# Nanobody design against an Aminicenantes response regulatory protein

The target is a response regulatory domain-containing protein from unclassified Candidatus Aminicenantes; the sequence may represent just one domain.

Target sequence: MWPRTTFQPEKQVASSLSGKGWKILVVEDEAIIAMDIQSILNKIGFAQAEVVHTGEESIQKVASGRPHLVLMDIKLKGKLDGIQAAQEIFHQYNVPVIYITAFGDEGTLKRANGTARYGFITKPFEETDLQSTIQNALHKAYI

Starting nanobody (VHH): QVQLQESGGGLVQAGGSLRLSCAASGNTSSIITMGWYRQAPGKEREFVAAINIDRDATYADSVKGRFTISRDNAKNTVYLQMNSLKPEDTAVYYCASRFVSYWGQGTQVTVSS

Backbone model:
Amino acid sequence: MWPRTTFQPEKQVASSLSGKGWKILVVEDEAIIAMDIQSILNKIGFAQAEVVHTGEESIQKVASGRPHLVLMDIKLKGKLDGIQAAQEIFHQYNVPVIYITAFGDEGTLKRANGTARYGFITKPFEETDLQSTIQNALHKAYI
Amino acid sequence: QVQLQESGGGLVQAGGSLRLSCAASGNTSSIITMGWYRQAPGKEREFVAAINIDRDATYADSVKGRFTISRDNAKNTVYLQMNSLKPEDTAVYYCASRFVSYWGQGTQVTVSS
């Protein structure tokens, strides 16, 4: 929240960075990969992550579910790719997005750089990589 | 590294059953989700079923109600029970894990009419 002519409220109170109370949306069209991501999130303390499979679904789910953070695969089936979906989510709902990408998608990574302010992570990744990326994003967005 | 080894494929009459197994070896502590893809000649590889370490399972629509995935976490092995088999199920079945970064060599399933 930027300064205005009114009193600035207290900075947003975050629940524990261990993931209690944080709502994460996962956008991934490969079932095995989505299940891996959910299991890692559960293990590091983000137990209620929901999954959708298209950019279009992600926008609808952000509108209704109001997650604190979106993990967005850049390559998605449907009319919207992950970059387009993330731009819409951020502009309309101000929800931070972390991009998930595959190694070797360097052209796609270049398109994401201008909108990757909360980071990105390359599959396959370890539990500690995901934990660090999420913690940094939540800190930047809410703390 | 992780190695995945499929077994249990073969020739079966339509309406019959087969049970596939996939055993994981190597650095298995990194394995969370295991599952199955299949590829028929001239077609793209398609998802069949997956199961995570907590035994939550998901299935492709084309196999729901006929196929059941299960796992033995102590043995790092998943099983695919395939019932009511159809000629359309004829394919090479591949076990996959860990962000689909590990694959088996595949096991042939042939369903004759």

The site comprised helical target residues A31, I32, I33, M35, D36, I37, S39, I40 and K43, plus loop residues E30, K123, P124, F125 and E126. Numbering is sequential along each chain, without an antibody scheme.

All structures and binding changes were computational predictions, not laboratory measurements. Each step mutated the reference, the best nanobody so far, and was compared with it.

## Step 1: I32M/I51L

I32M/I51L was expected to leave binding about the same. In CDR1, methionine lay against target S39 and I40 as isoleucine had, while CDR2 position 51 still only grazed target M35. The starting design remained the reference.

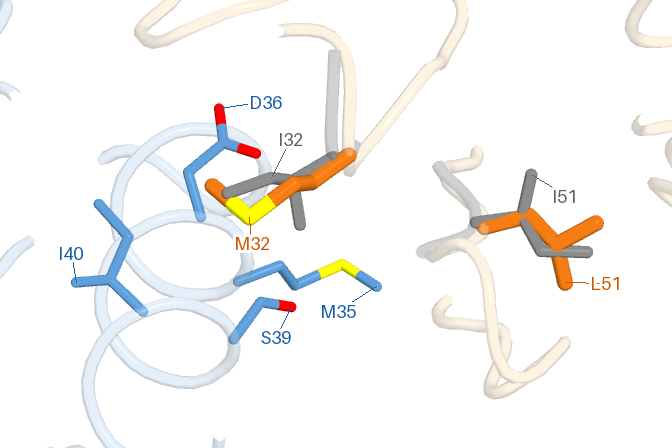
I32M/I51L near target M35, D36, S39 and I40, with old side chains gray, new ones orange and target residues blue. Each close-up shows one of several predicted models, with close polar atoms joined by dashes; the description keeps to bonds found in a majority of the models.

## Step 2: I32M/A50I

I32M/A50I was likely very detrimental to binding, yielded no reliable pose and was dropped. Since I32M had been tolerated in step 1, suspicion fell on CDR2 position 50, where alanine sat against target I32 and isoleucine may have been too bulky.

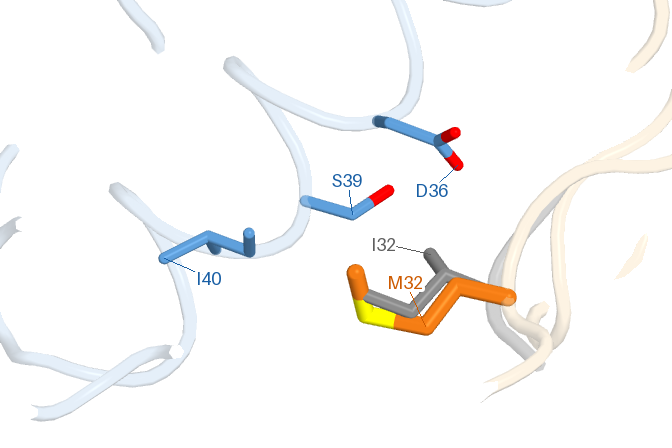
I32M with target D36, S39 and I40.

## Step 3: T58S/R98L

T58S/R98L brought a predicted loss of binding and was discarded. Leucine could not replace the salt bridge from CDR3 R98 to target E126, a plausible cause, and only brushed target D36. Binder F99 also lost target I37, while CDR2 position 58 stayed marginal.

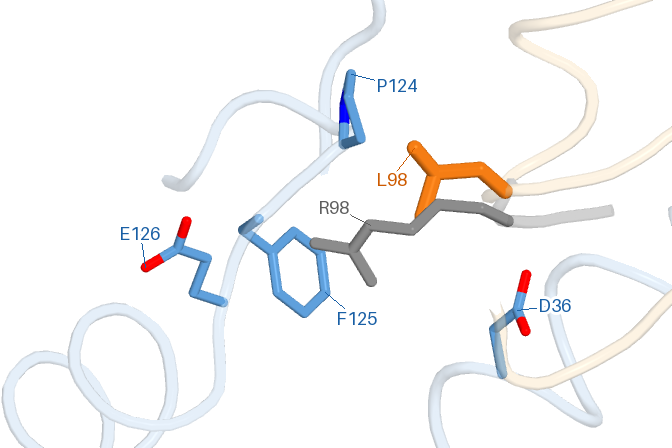
R98L with target D36, P124, F125 and E126.

## Step 4: N52G/F99K

Against the reference, N52G/F99K likely lost heavily on binding. It could not be placed with confidence and was rejected. CDR3 F99 had nestled among target I33, D36, I37, I40, K123, P124 and F125, a largely nonpolar pocket that presumably suited charged lysine poorly. Glycine also removed the CDR2 side chain resting on target M35.

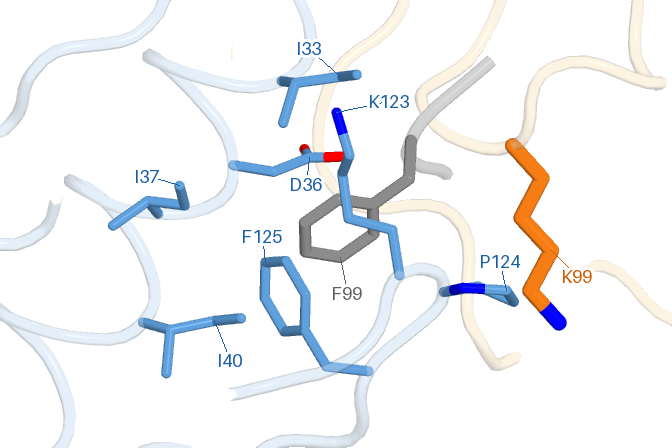
F99K with target I33, D36, I37, I40, K123, P124 and F125.

## Step 5: I32Q/G35R

The I32Q/G35R variant was predicted to bind far less tightly, lacked a dependable pose and was set aside. Both mutations were in CDR1. Glutamine made the contact with target I40 more polar, and arginine may not have fitted where glycine had skimmed target I32.

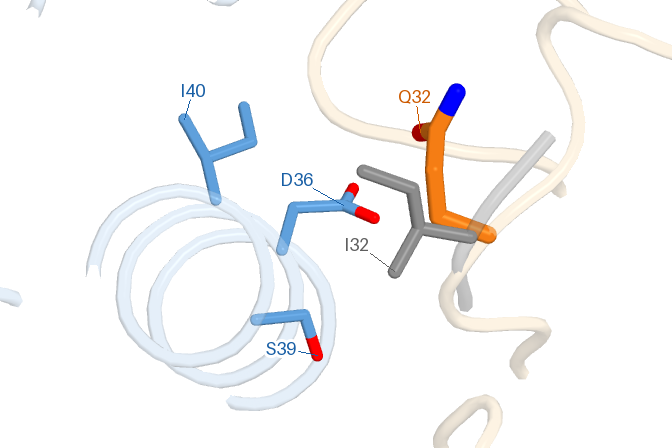
I32Q laid onto the earlier design's pose, with target D36, S39 and I40.

## Step 6: A96E/F99Y

The modelled effect of A96E/F99Y on binding was detrimental, so the reference stood. CDR3 E96 came close to target E30, probably repelling it. Tyrosine retained only target P124 from the pocket and lost the backbone hydrogen bond to target D36. The R98 salt bridge and V100 packing also disappeared, apparently outweighing new contacts from binder I32, T33 and Y37.

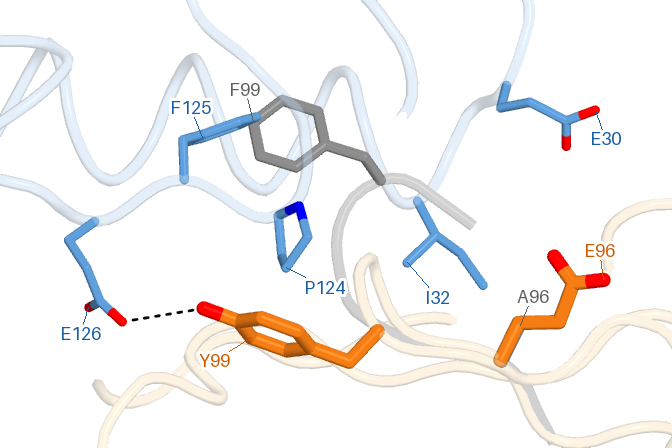
A96E/F99Y, with the old binder laid onto the new pose, near target E30, I32, P124, F125 and E126.

## Step 7: T58P/F99A

T58P/F99A was expected to weaken binding severely, gave no credible pose and was not kept. Alanine probably left the pocket empty, although proline could also have distorted CDR2.

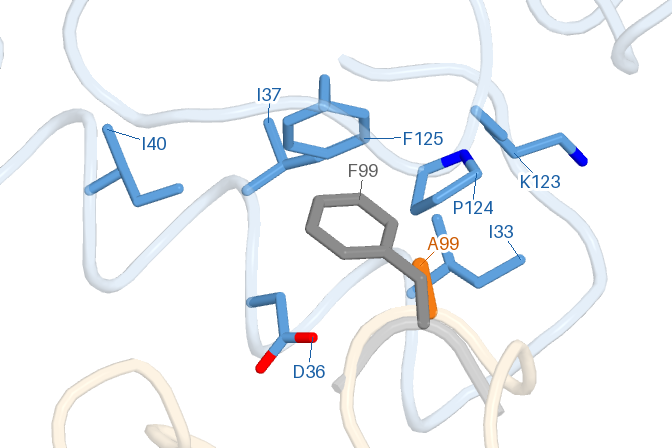
F99A with target I33, D36, I37, I40, K123, P124 and F125.

## Step 8: A50V/I51H

A50V/I51H was likely detrimental relative to the reference and was dropped. Valine reached target M35 as well as I32, whereas histidine lost a faint M35 contact. Binder N52 gained a hydrogen bond to target S39, and binder R55 met target Q38. These gains left the decline unexplained.

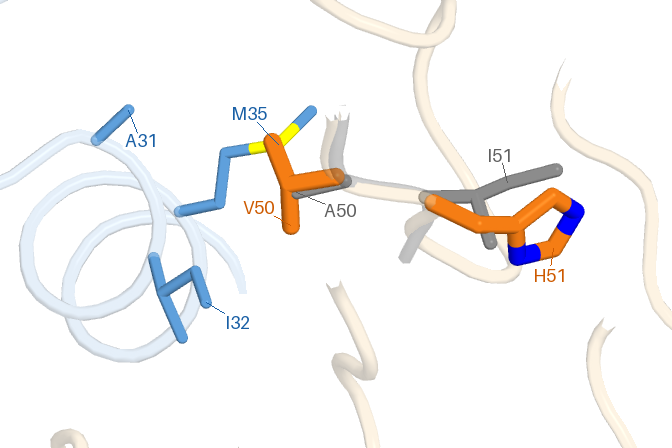
A50V/I51H with target A31, I32 and M35.

## Step 9: F99Y/V100A

F99Y/V100A meant a large predicted loss, with no trustworthy pose, and was rejected. CDR3 V100 had covered target I32 and I33. Shrinking it may have compounded a poor fit of tyrosine's hydroxyl in the pocket.

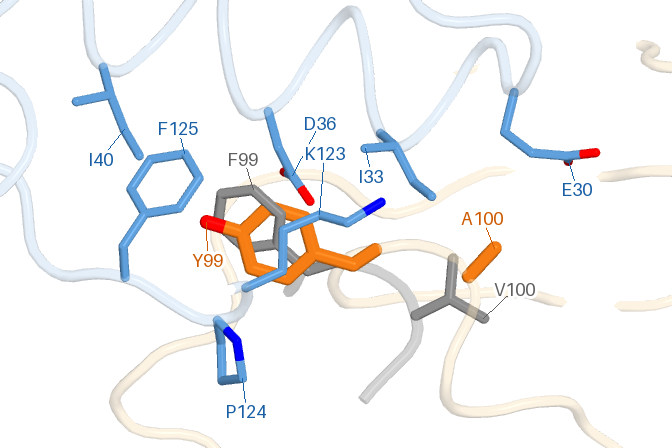
F99Y/V100A with target E30, I33, D36, I40, K123, P124 and F125.

## Step 10: S30R/T58N

S30R/T58N likely won on binding and became the reference. CDR1 S30 had made no lasting contact, but arginine lay against target E126 and formed a salt bridge with it. N58 only grazed target M35, so the charge pair was the more plausible contributor.

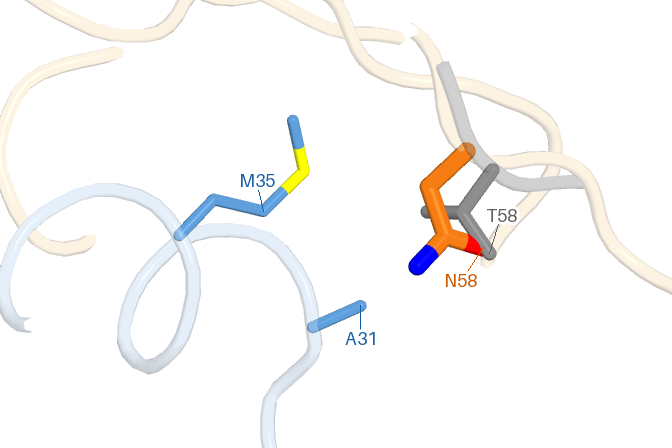
T58N with target A31 and M35.

## Step 11: R30H/F99L

The R30H/F99L variant was predicted to bind much more weakly, had no convincing pose and was discarded. Mostly uncharged histidine was unlikely to sustain the salt bridge to target E126. Leucine, although hydrophobic, lacked the flat ring that had occupied the pocket.

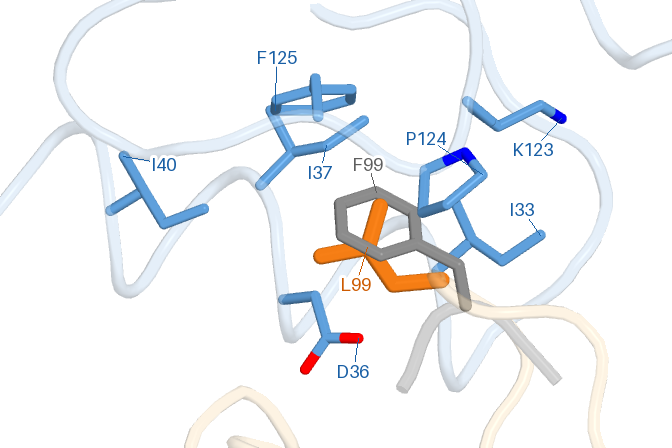
F99L with target I33, D36, I37, I40, K123, P124 and F125.

## Step 12: I32L/T33V

The computed effect of I32L/T33V on binding was favorable, and both mutations were carried forward. Binder I32 had touched only target S39 in the reference; leucine also reached I40 and K43. At CDR1 position 33, valine lay against target M35 and D36, giving up target I32 and the hydrogen bonds to D36. Framework F47 picked up target I32. Better nonpolar packing may have outweighed the lost bonds.

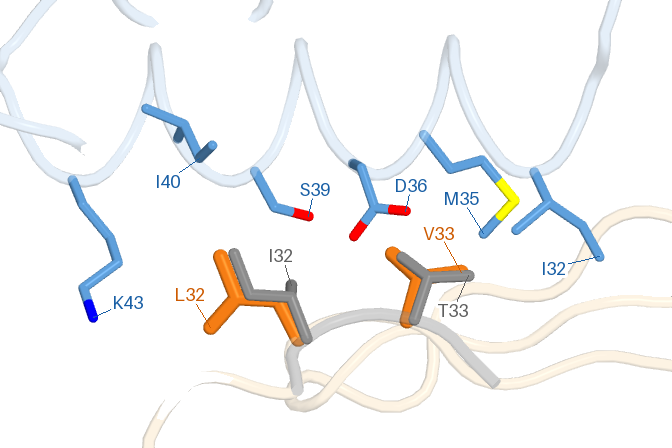
I32L/T33V with target I32, M35, D36, S39, I40 and K43.

## Step 13: A50F/V100F

A50F/V100F was expected to weaken binding sharply, produced no reliable pose and was dropped. Both original residues touched target I32, and two added rings probably crowded that surface.

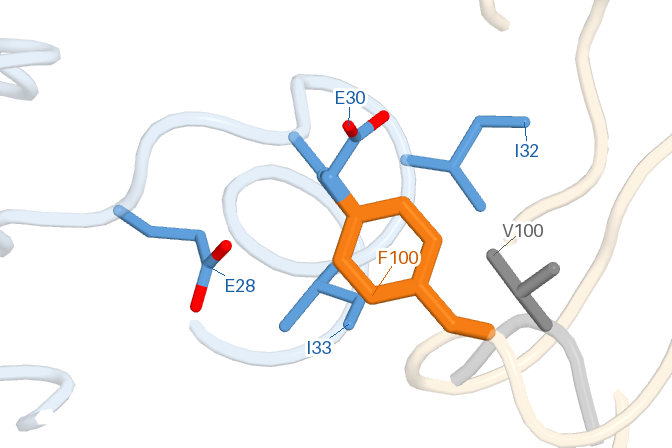
V100F with target E28, E30, I32 and I33.

## Step 14: L32M/F99H

L32M/F99H was likely highly detrimental to binding, left the pose uncertain and was rejected. Methionine had been tolerated at position 32 earlier, which suggested that the smaller, more polar histidine ring was a poor match for the pocket.

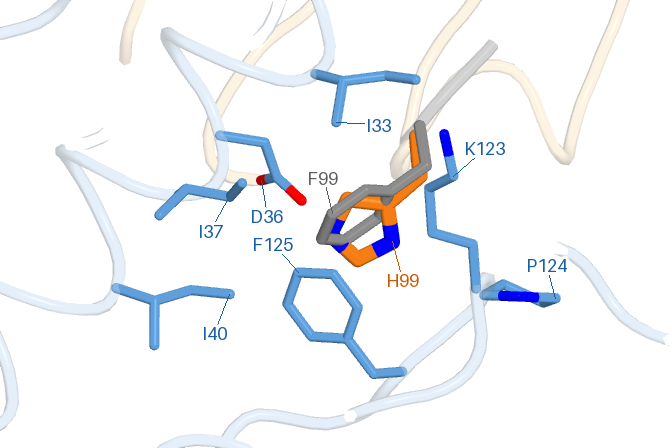
F99H with target I33, D36, I37, I40, K123, P124 and F125.

## Step 15: I53L/V100L

I53L/V100L gave a predicted gain in binding and became the reference. L100 kept target I32 and I33 and extended to E30, while CDR2 position 53 made no persistent contact before or after. Leucine's extra reach at position 100 was the likelier explanation, though it was not tested alone.

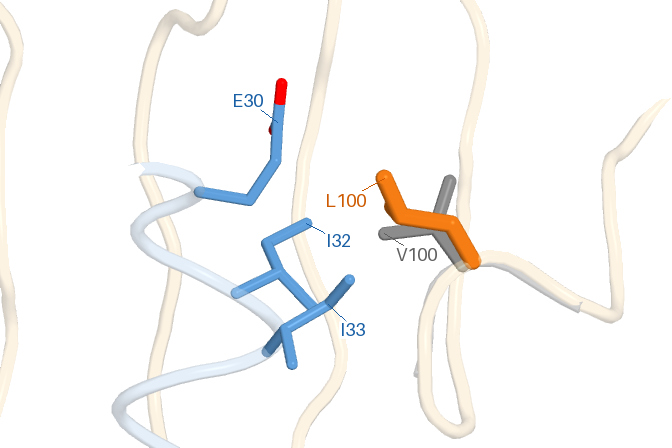
V100L with target E30, I32 and I33.

## Final design

The best design carried S30R/I32L/T33V/I53L/T58N/V100L. It had a confidently modelled interface and was predicted to bind far better than the starting nanobody.

Final sequence: QVQLQESGGGLVQAGGSLRLSCAASGNTSRILVMGWYRQAPGKEREFVAAINLDRDANYADSVKGRFTISRDNAKNTVYLQMNSLKPEDTAVYYCASRFLSYWGQGTQVTVSS

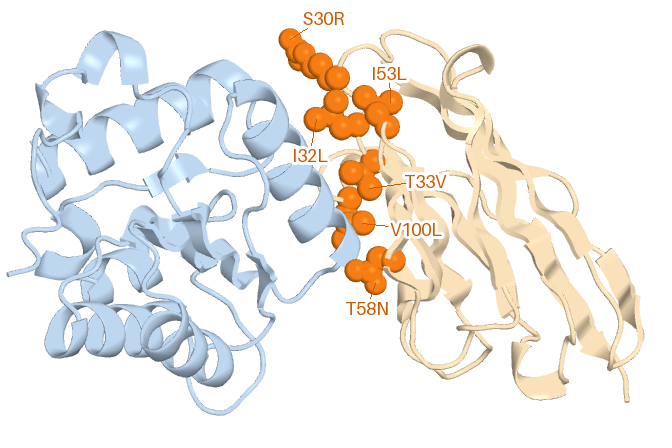
The final complex, with the target pale blue, the binder pale orange and side chains that differ from the start as orange spheres.

## What the predictions favor

The predictions favored binder F99 in the pocket between the target's helix and its K123–F125 loop. Every variant replacing it fared worse, though each carried a second mutation. Around it, they favored medium-sized aliphatic side chains: L32 against target S39, I40 and K43; V33 against M35 and D36; and L100 against E30, I32 and I33.

Arginines at binder positions 30 and 98 complemented target E126. In the framework, Y37 hydrogen-bonded to target E30, and F47 covered target A31 and I32.

The predictions argued against enlarging binder A50 or G35, placing an acid at position 96 near target E30, removing either arginine, or putting alanine or phenylalanine at position 100. Because mutations came in pairs, these individual preferences remain inferences.